Varying an antibody Fv against a WGR domain-containing protein

The starting design is an antibody Fv that sits across a helical face of its target, a WGR domain-containing protein. All structures and binding outcomes here come from computation, not measurement.

Target sequence: MSNIGFRPGVPASTEDDFEVLTSYRLKGYRRFFGRLRVVRKTDGKMLYPFEGAEDIGPFATQTEALAAAQIYGERIVEGDLANPEF

Starting design: VH: QVQLQQSGPRLVRPSQTLSLTCAISGDSVDALAHAWSWIRQSPSRGLEWLGRTYYVVGWLNDYAVSVKSRITVNPDTSRNQFTLQLNSVTPEDTALYYCAREAVIEGSFSYYFDYWGQGTLVTVSS VL: QSALTQPASVSGSPGQSITISCTGTSSDVGRLRYVSWYQQHPDKAPKVLLYEVSKRPSGVSSRFSGSKSGNTASLTISGLQAEDQADYHCSSRGSGMQTVFGGGTKLTVL

Binder residues are marked HC (heavy chain) or LC (light chain) and numbered sequentially along each chain. The HC loops cover the target's Phe59, Ala68, Ile71 and Tyr72, and HC Asp62 pairs with its Arg75. LC arginines face the target's acidic Glu15, Asp16, Glu74 and Glu78.

The first design carries HC Leu32Ser in CDR-H1, where leucine rests against target Phe59, Glu64 and Ala68. It seems from the prediction that this variant binds far more strongly than the start, and it becomes the running best. Serine only grazes target Glu64, while HC Tyr54 gains packing against target Ile71. The smaller side chain may let the binder settle better against the helix.

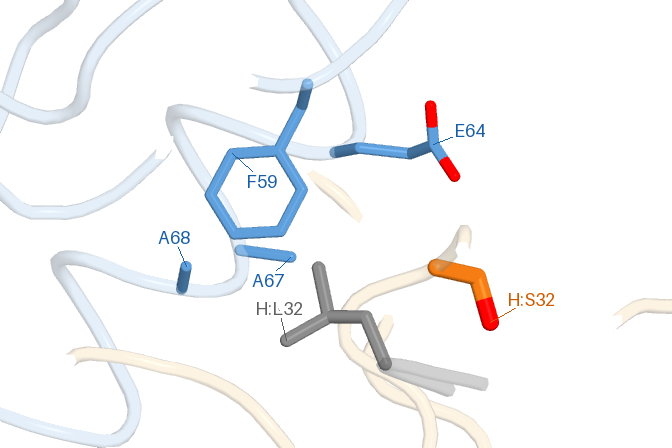
HC Leu32Ser, with the old side chain gray, the new one orange, and target Phe59, Glu64, Ala67 and Ala68 blue. Only one of the repeated predictions is pictured each time, with dashes for its possible hydrogen bonds; a bond that most other predictions lack is treated as absent in the text.

LC Arg33Tyr replaces a CDR-L1 arginine that forms salt bridges with target Glu15 and Glu78. For this variant, predicted binding strength shrinks sharply. The design cannot be placed reliably on the target, so its contacts are unknown, but losing a positive charge beside these glutamates is a plausible cause.

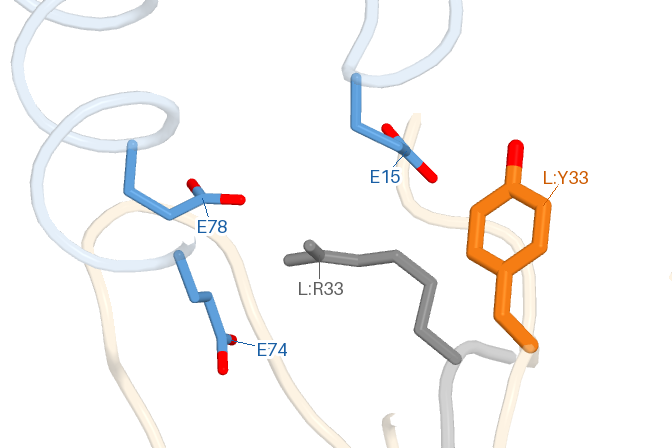
LC Arg33Tyr, overlaid on the earlier design's pose, with target Glu15, Glu74 and Glu78.

HC Glu106Arg reverses a charge in CDR-H3, where glutamate hydrogen-bonds to target Thr63 and lies against it and Leu66. Predicted binding after this mutation is about the same, and the running best stands. Arginine finds no lasting partner, suggesting that the glutamate's contacts bring little net benefit.

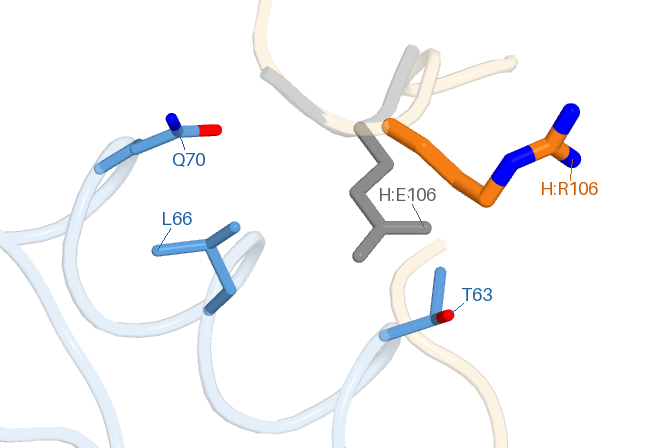
HC Glu106Arg with target Thr63, Leu66 and Gln70.

HC Leu60Phe enlarges a CDR-H2 residue that nestles against target Tyr72 and Arg75. Where this mutation is made, computed affinity slips. Phenylalanine touches the same residues, but neighbouring HC Asn61 loses its backbone hydrogen bond to target Arg75. The rigid ring may push the loop out of position.

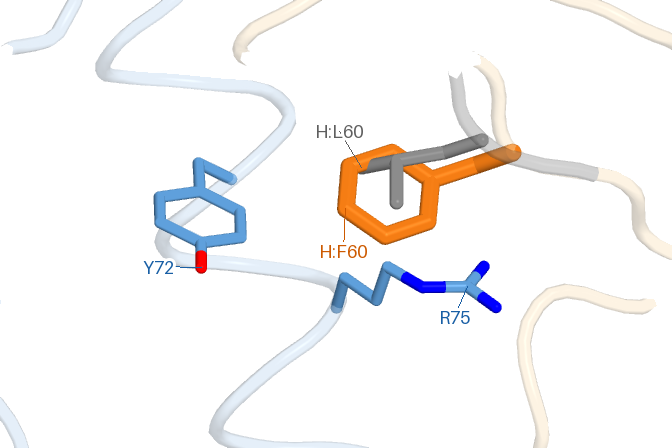
HC Leu60Phe with target Tyr72 and Arg75.

LC Arg31Glu puts an acid in CDR-L1, in place of an arginine salt-bridged to target Glu15. This variant is predicted to bind far less strongly than the running best. The binder adopts a different pose, with the new glutamate making no consistent contact. Repulsion from the acidic target surface is a likely reason.

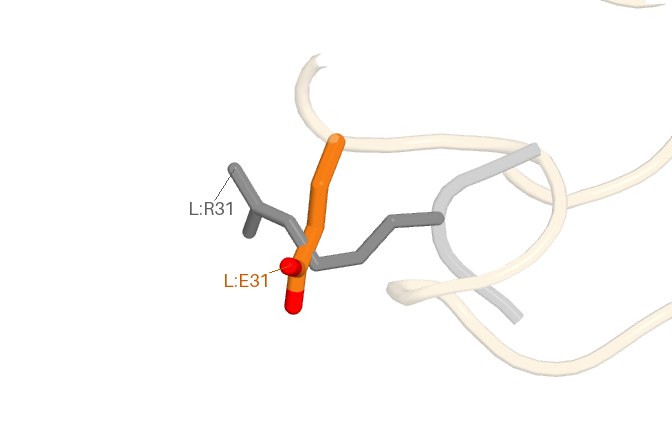
LC Arg31Glu, with the earlier binder overlaid on the new pose and no target residue near enough to draw.

HC Glu106Gly removes the side chain that reaches target Thr63 and Leu66. For this variant, modelled binding strength persists, and the mutation is not kept. Glycine holds no stable contact, which again suggests that the glutamate is dispensable.

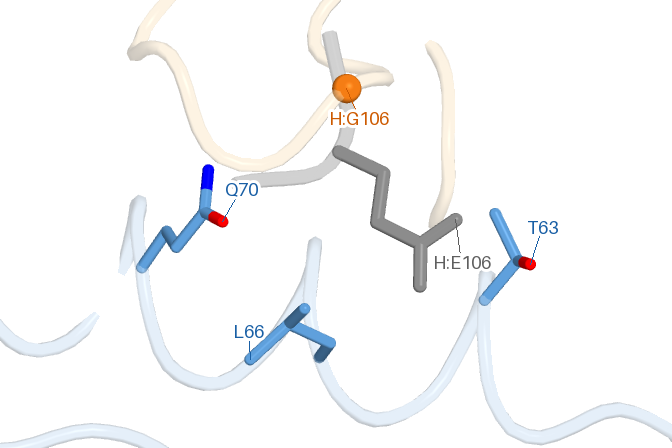
HC Glu106Gly with target Thr63, Leu66 and Gln70.

HC Glu106Leu trades the same glutamate, with its hydrogen bond to target Thr63, for a hydrophobic residue. Predicted binding after this mutation is stronger, and it joins HC Leu32Ser in the running best. Leucine lies against target Leu66 and Ala67. Covering this nonpolar patch probably provides a benefit that glutamate, arginine and glycine all miss.

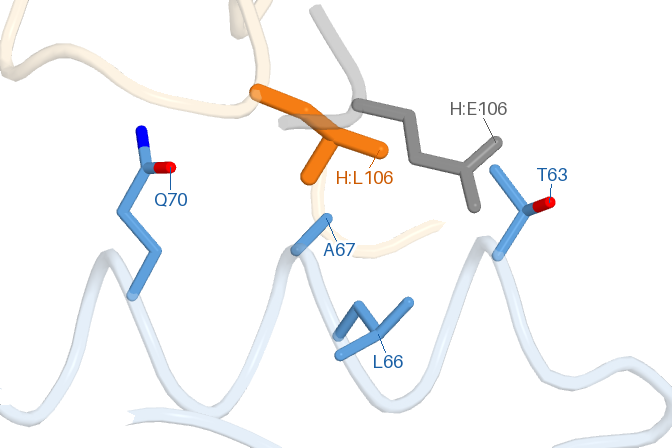
HC Glu106Leu with target Thr63, Leu66, Ala67 and Gln70.

LC Arg31His changes an arginine that, in the new running best, forms salt bridges with target Glu15 and Glu78. Where this mutation is made, predicted affinity is roughly preserved, and arginine stays. Histidine has no regular partner, and HC Val57 loses contact with target Glu54. The salt bridges thus appear expendable, so the earlier glutamate probably suffers from its negative charge.

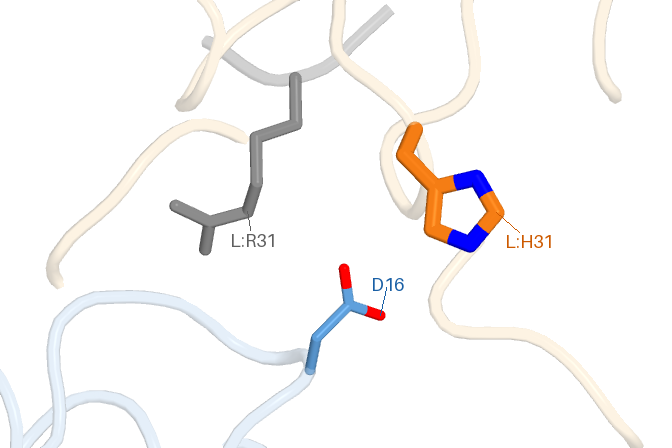
LC Arg31His with target Asp16, the earlier binder overlaid on the new pose.

HC Val104Tyr alters a CDR-H3 valine seated against target Ala67 and Ile71. In the prediction, this variant seems to bind less strongly than the running best. Tyrosine keeps only the Ile71 contact, and HC Tyr111 loses its hydrogen bond and packing with target Glu74. The ring is probably too bulky to fit without disturbing the loop.

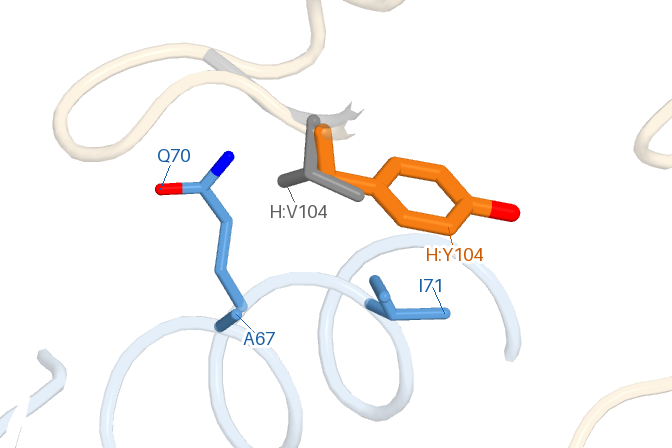
HC Val104Tyr with target Ala67, Gln70 and Ile71.

HC Tyr54Asp replaces a CDR-H2 tyrosine that leans on target Ile71 and hydrogen-bonds to target Arg75. For this variant, computed binding strength shrinks. Aspartate scarcely reaches either residue, and HC Leu60 comes away from target Tyr72. A charge complementary to arginine apparently cannot replace the ring's reach and surface.

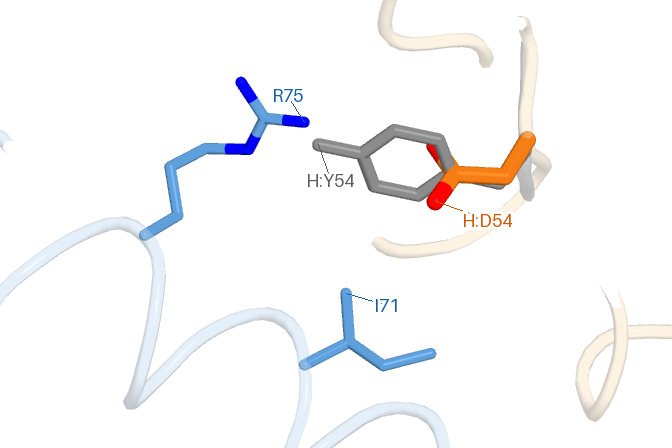
HC Tyr54Asp with target Ile71 and Arg75.

LC Arg33Lys exchanges one basic residue for another, where arginine touches target Glu15 and forms a salt bridge with it. Binding after this mutation is expected to be about the same, so the running best stands. Lysine pairs with target Glu15 and Asp16. Set beside the tyrosine design, this suggests that positive charge matters more here than arginine's particular shape.

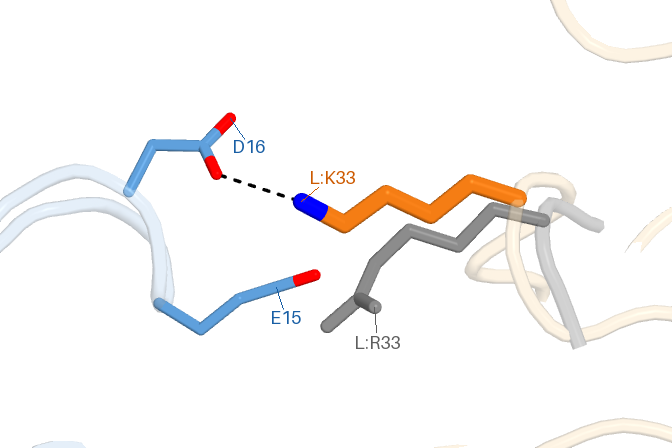
LC Arg33Lys with target Glu15 and Asp16.

HC Asn61Asp adds a charge at a CDR-H2 position that makes a backbone hydrogen bond to target Arg75. With this mutation, modelled affinity is essentially preserved, and asparagine is retained. The bond survives, probably because it depends little on which of these similarly shaped side chains is present.

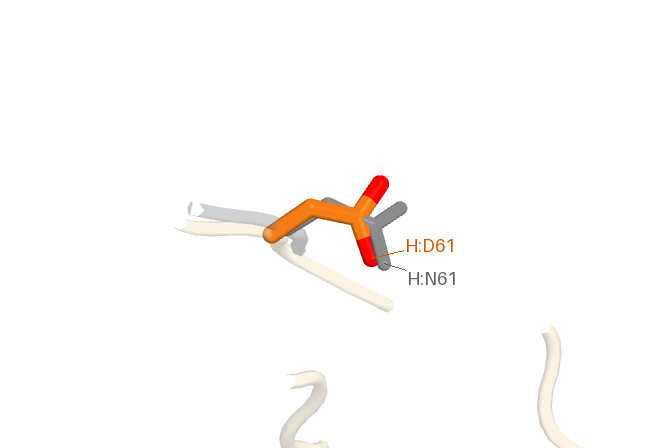
HC Asn61Asp, with no target residue near enough to draw.

HC Gly107His adds a side chain in CDR-H3, where glycine makes a backbone hydrogen bond to target Gln70. It seems from the model that this variant binds about as strongly as the running best, which stays unchanged. Histidine keeps that bond, and its ring appears to be accommodated without adding anything useful.

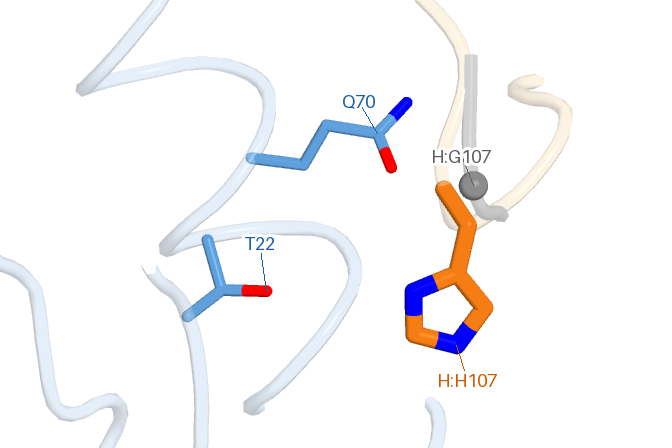
HC Gly107His with target Thr22 and Gln70.

LC Met97Lys changes a CDR-L3 methionine lying across target Glu74, Arg75 and Glu78. For this variant, predicted binding strength shrinks greatly. Lysine still touches Arg75 and Glu78, but brings its positive charge close to the arginine, and LC Gly96 loses its backbone hydrogen bond to target Glu78. These costs probably outweigh a new salt bridge from LC Arg93 to target Glu78 and new packing of LC Arg31 against target Thr14.

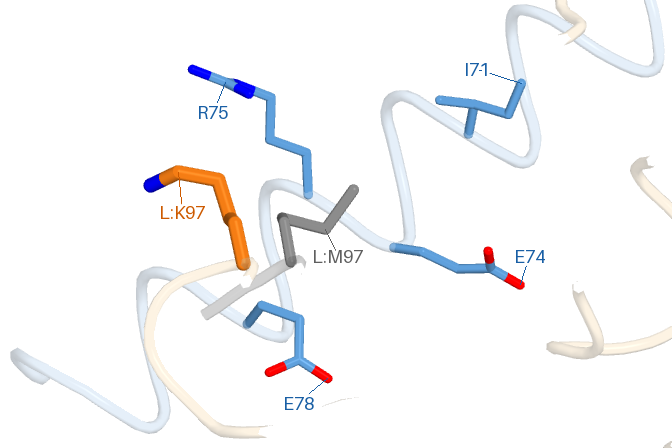
LC Met97Lys with target Ile71, Glu74, Arg75 and Glu78.

HC Ala31Asn replaces a CDR-H1 alanine that only brushes target Glu64. Computed binding after this mutation is stronger, and the design becomes the running best. Asparagine also just brushes Glu64, so its own contacts do not explain the gain. Adjacent HC Ser32 now rests against that glutamate, which may reflect a better-seated loop.

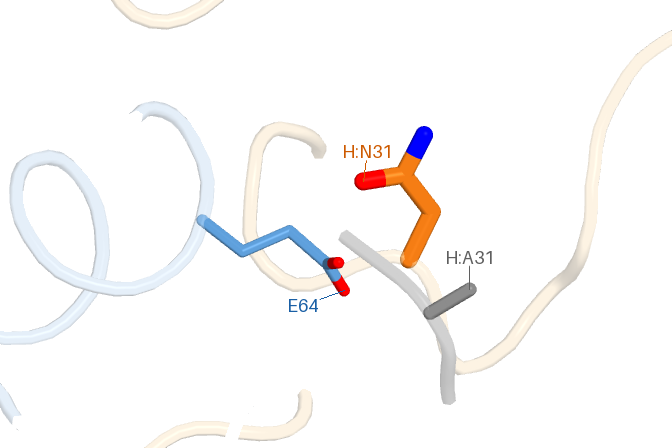
HC Ala31Asn with target Glu64.

LC Met97His puts a polar ring in place of the methionine spanning target Glu74, Arg75 and Glu78. Where this mutation is made, predicted affinity falls steeply. Histidine reaches only Arg75 and Glu78. HC Asn61 also loses its backbone hydrogen bond to target Arg75, while HC Val104 and LC Arg33 lose packing with target Ala67 and Glu15, respectively. Together with the lysine design, this suggests that the site needs a flexible, nonpolar side chain.

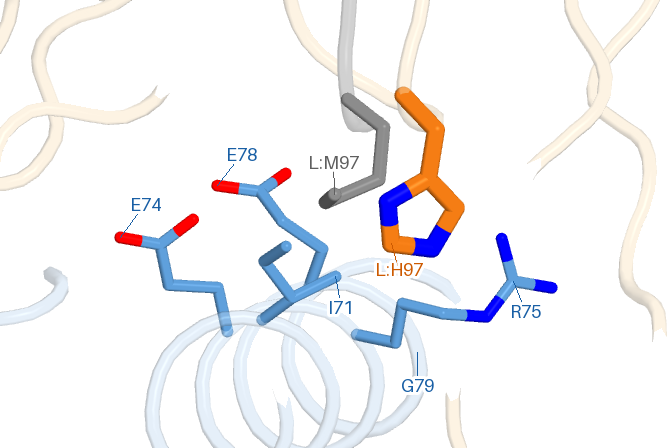
LC Met97His with target Ile71, Glu74, Arg75, Glu78 and Gly79.

HC Ser32Pro changes the CDR-H1 serine, which now contacts target Phe59 and Glu64 and makes a backbone hydrogen bond to the latter. This variant is predicted to bind less strongly than the running best. Proline touches target Phe59, Glu64 and Ala68, as leucine does, but lacks the hydrogen bond, and HC Val104 loses contact with target Ala67. Proline's extra bulk and missing backbone NH may both contribute.

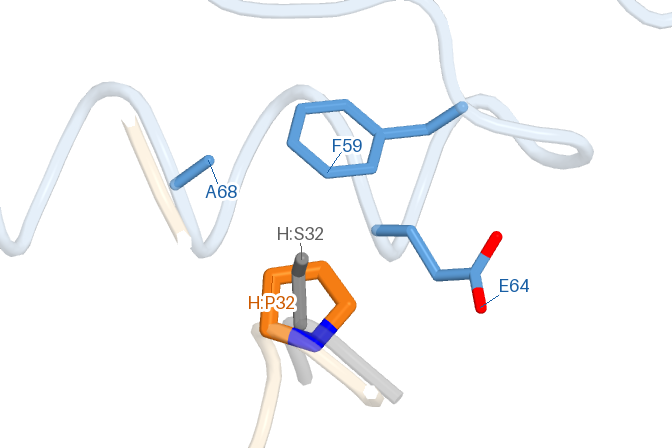
HC Ser32Pro with target Phe59, Glu64 and Ala68.

The best design overall combines HC Ala31Asn, Leu32Ser and Glu106Leu. Its interface is modelled with confidence, and it is predicted to bind far more strongly than the start.

Final design: VH: QVQLQQSGPRLVRPSQTLSLTCAISGDSVDNSAHAWSWIRQSPSRGLEWLGRTYYVVGWLNDYAVSVKSRITVNPDTSRNQFTLQLNSVTPEDTALYYCAREAVILGSFSYYFDYWGQGTLVTVSS VL: QSALTQPASVSGSPGQSITISCTGTSSDVGRLRYVSWYQQHPDKAPKVLLYEVSKRPSGVSSRFSGSKSGNTASLTISGLQAEDQADYHCSSRGSGMQTVFGGGTKLTVL

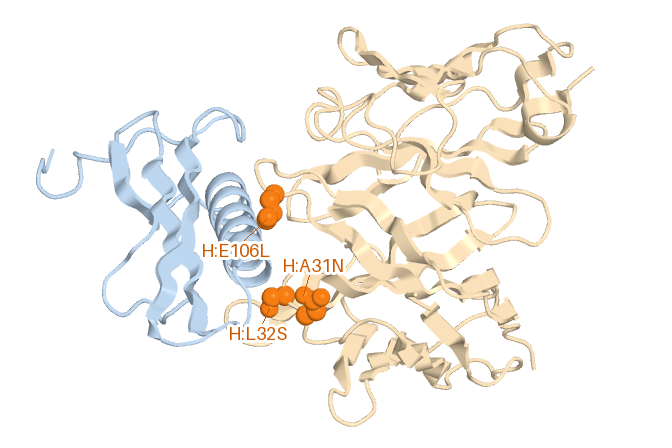
The final complex, with the target pale blue, the binder pale orange, and side chains that differ from the start as orange spheres.

Against this target, the predictions favor closely fitted hydrophobic contacts along the helix: HC Leu106 on target Leu66 and Ala67, compact HC Val104 and aromatic HC Tyr54 on target Ile71, HC Leu60 on target Tyr72, and flexible LC Met97 across target Glu74, Arg75 and Glu78. Near target Glu64, they prefer a small serine at HC 32 with asparagine beside it. Facing target Glu15, they favor a positive charge at LC 33, from either arginine or lysine. HC 61 and HC 107 make backbone hydrogen bonds and tolerate the substitutions tried.

The predictions argue against an acid at LC 31 or HC 54, tyrosine at LC 33, lysine or histidine at LC 97, aromatic bulk at HC 60 or HC 104, and leucine or proline at HC 32. Several of these keep most of their own contacts while other residues lose theirs, so each mutation is best judged across the whole interface.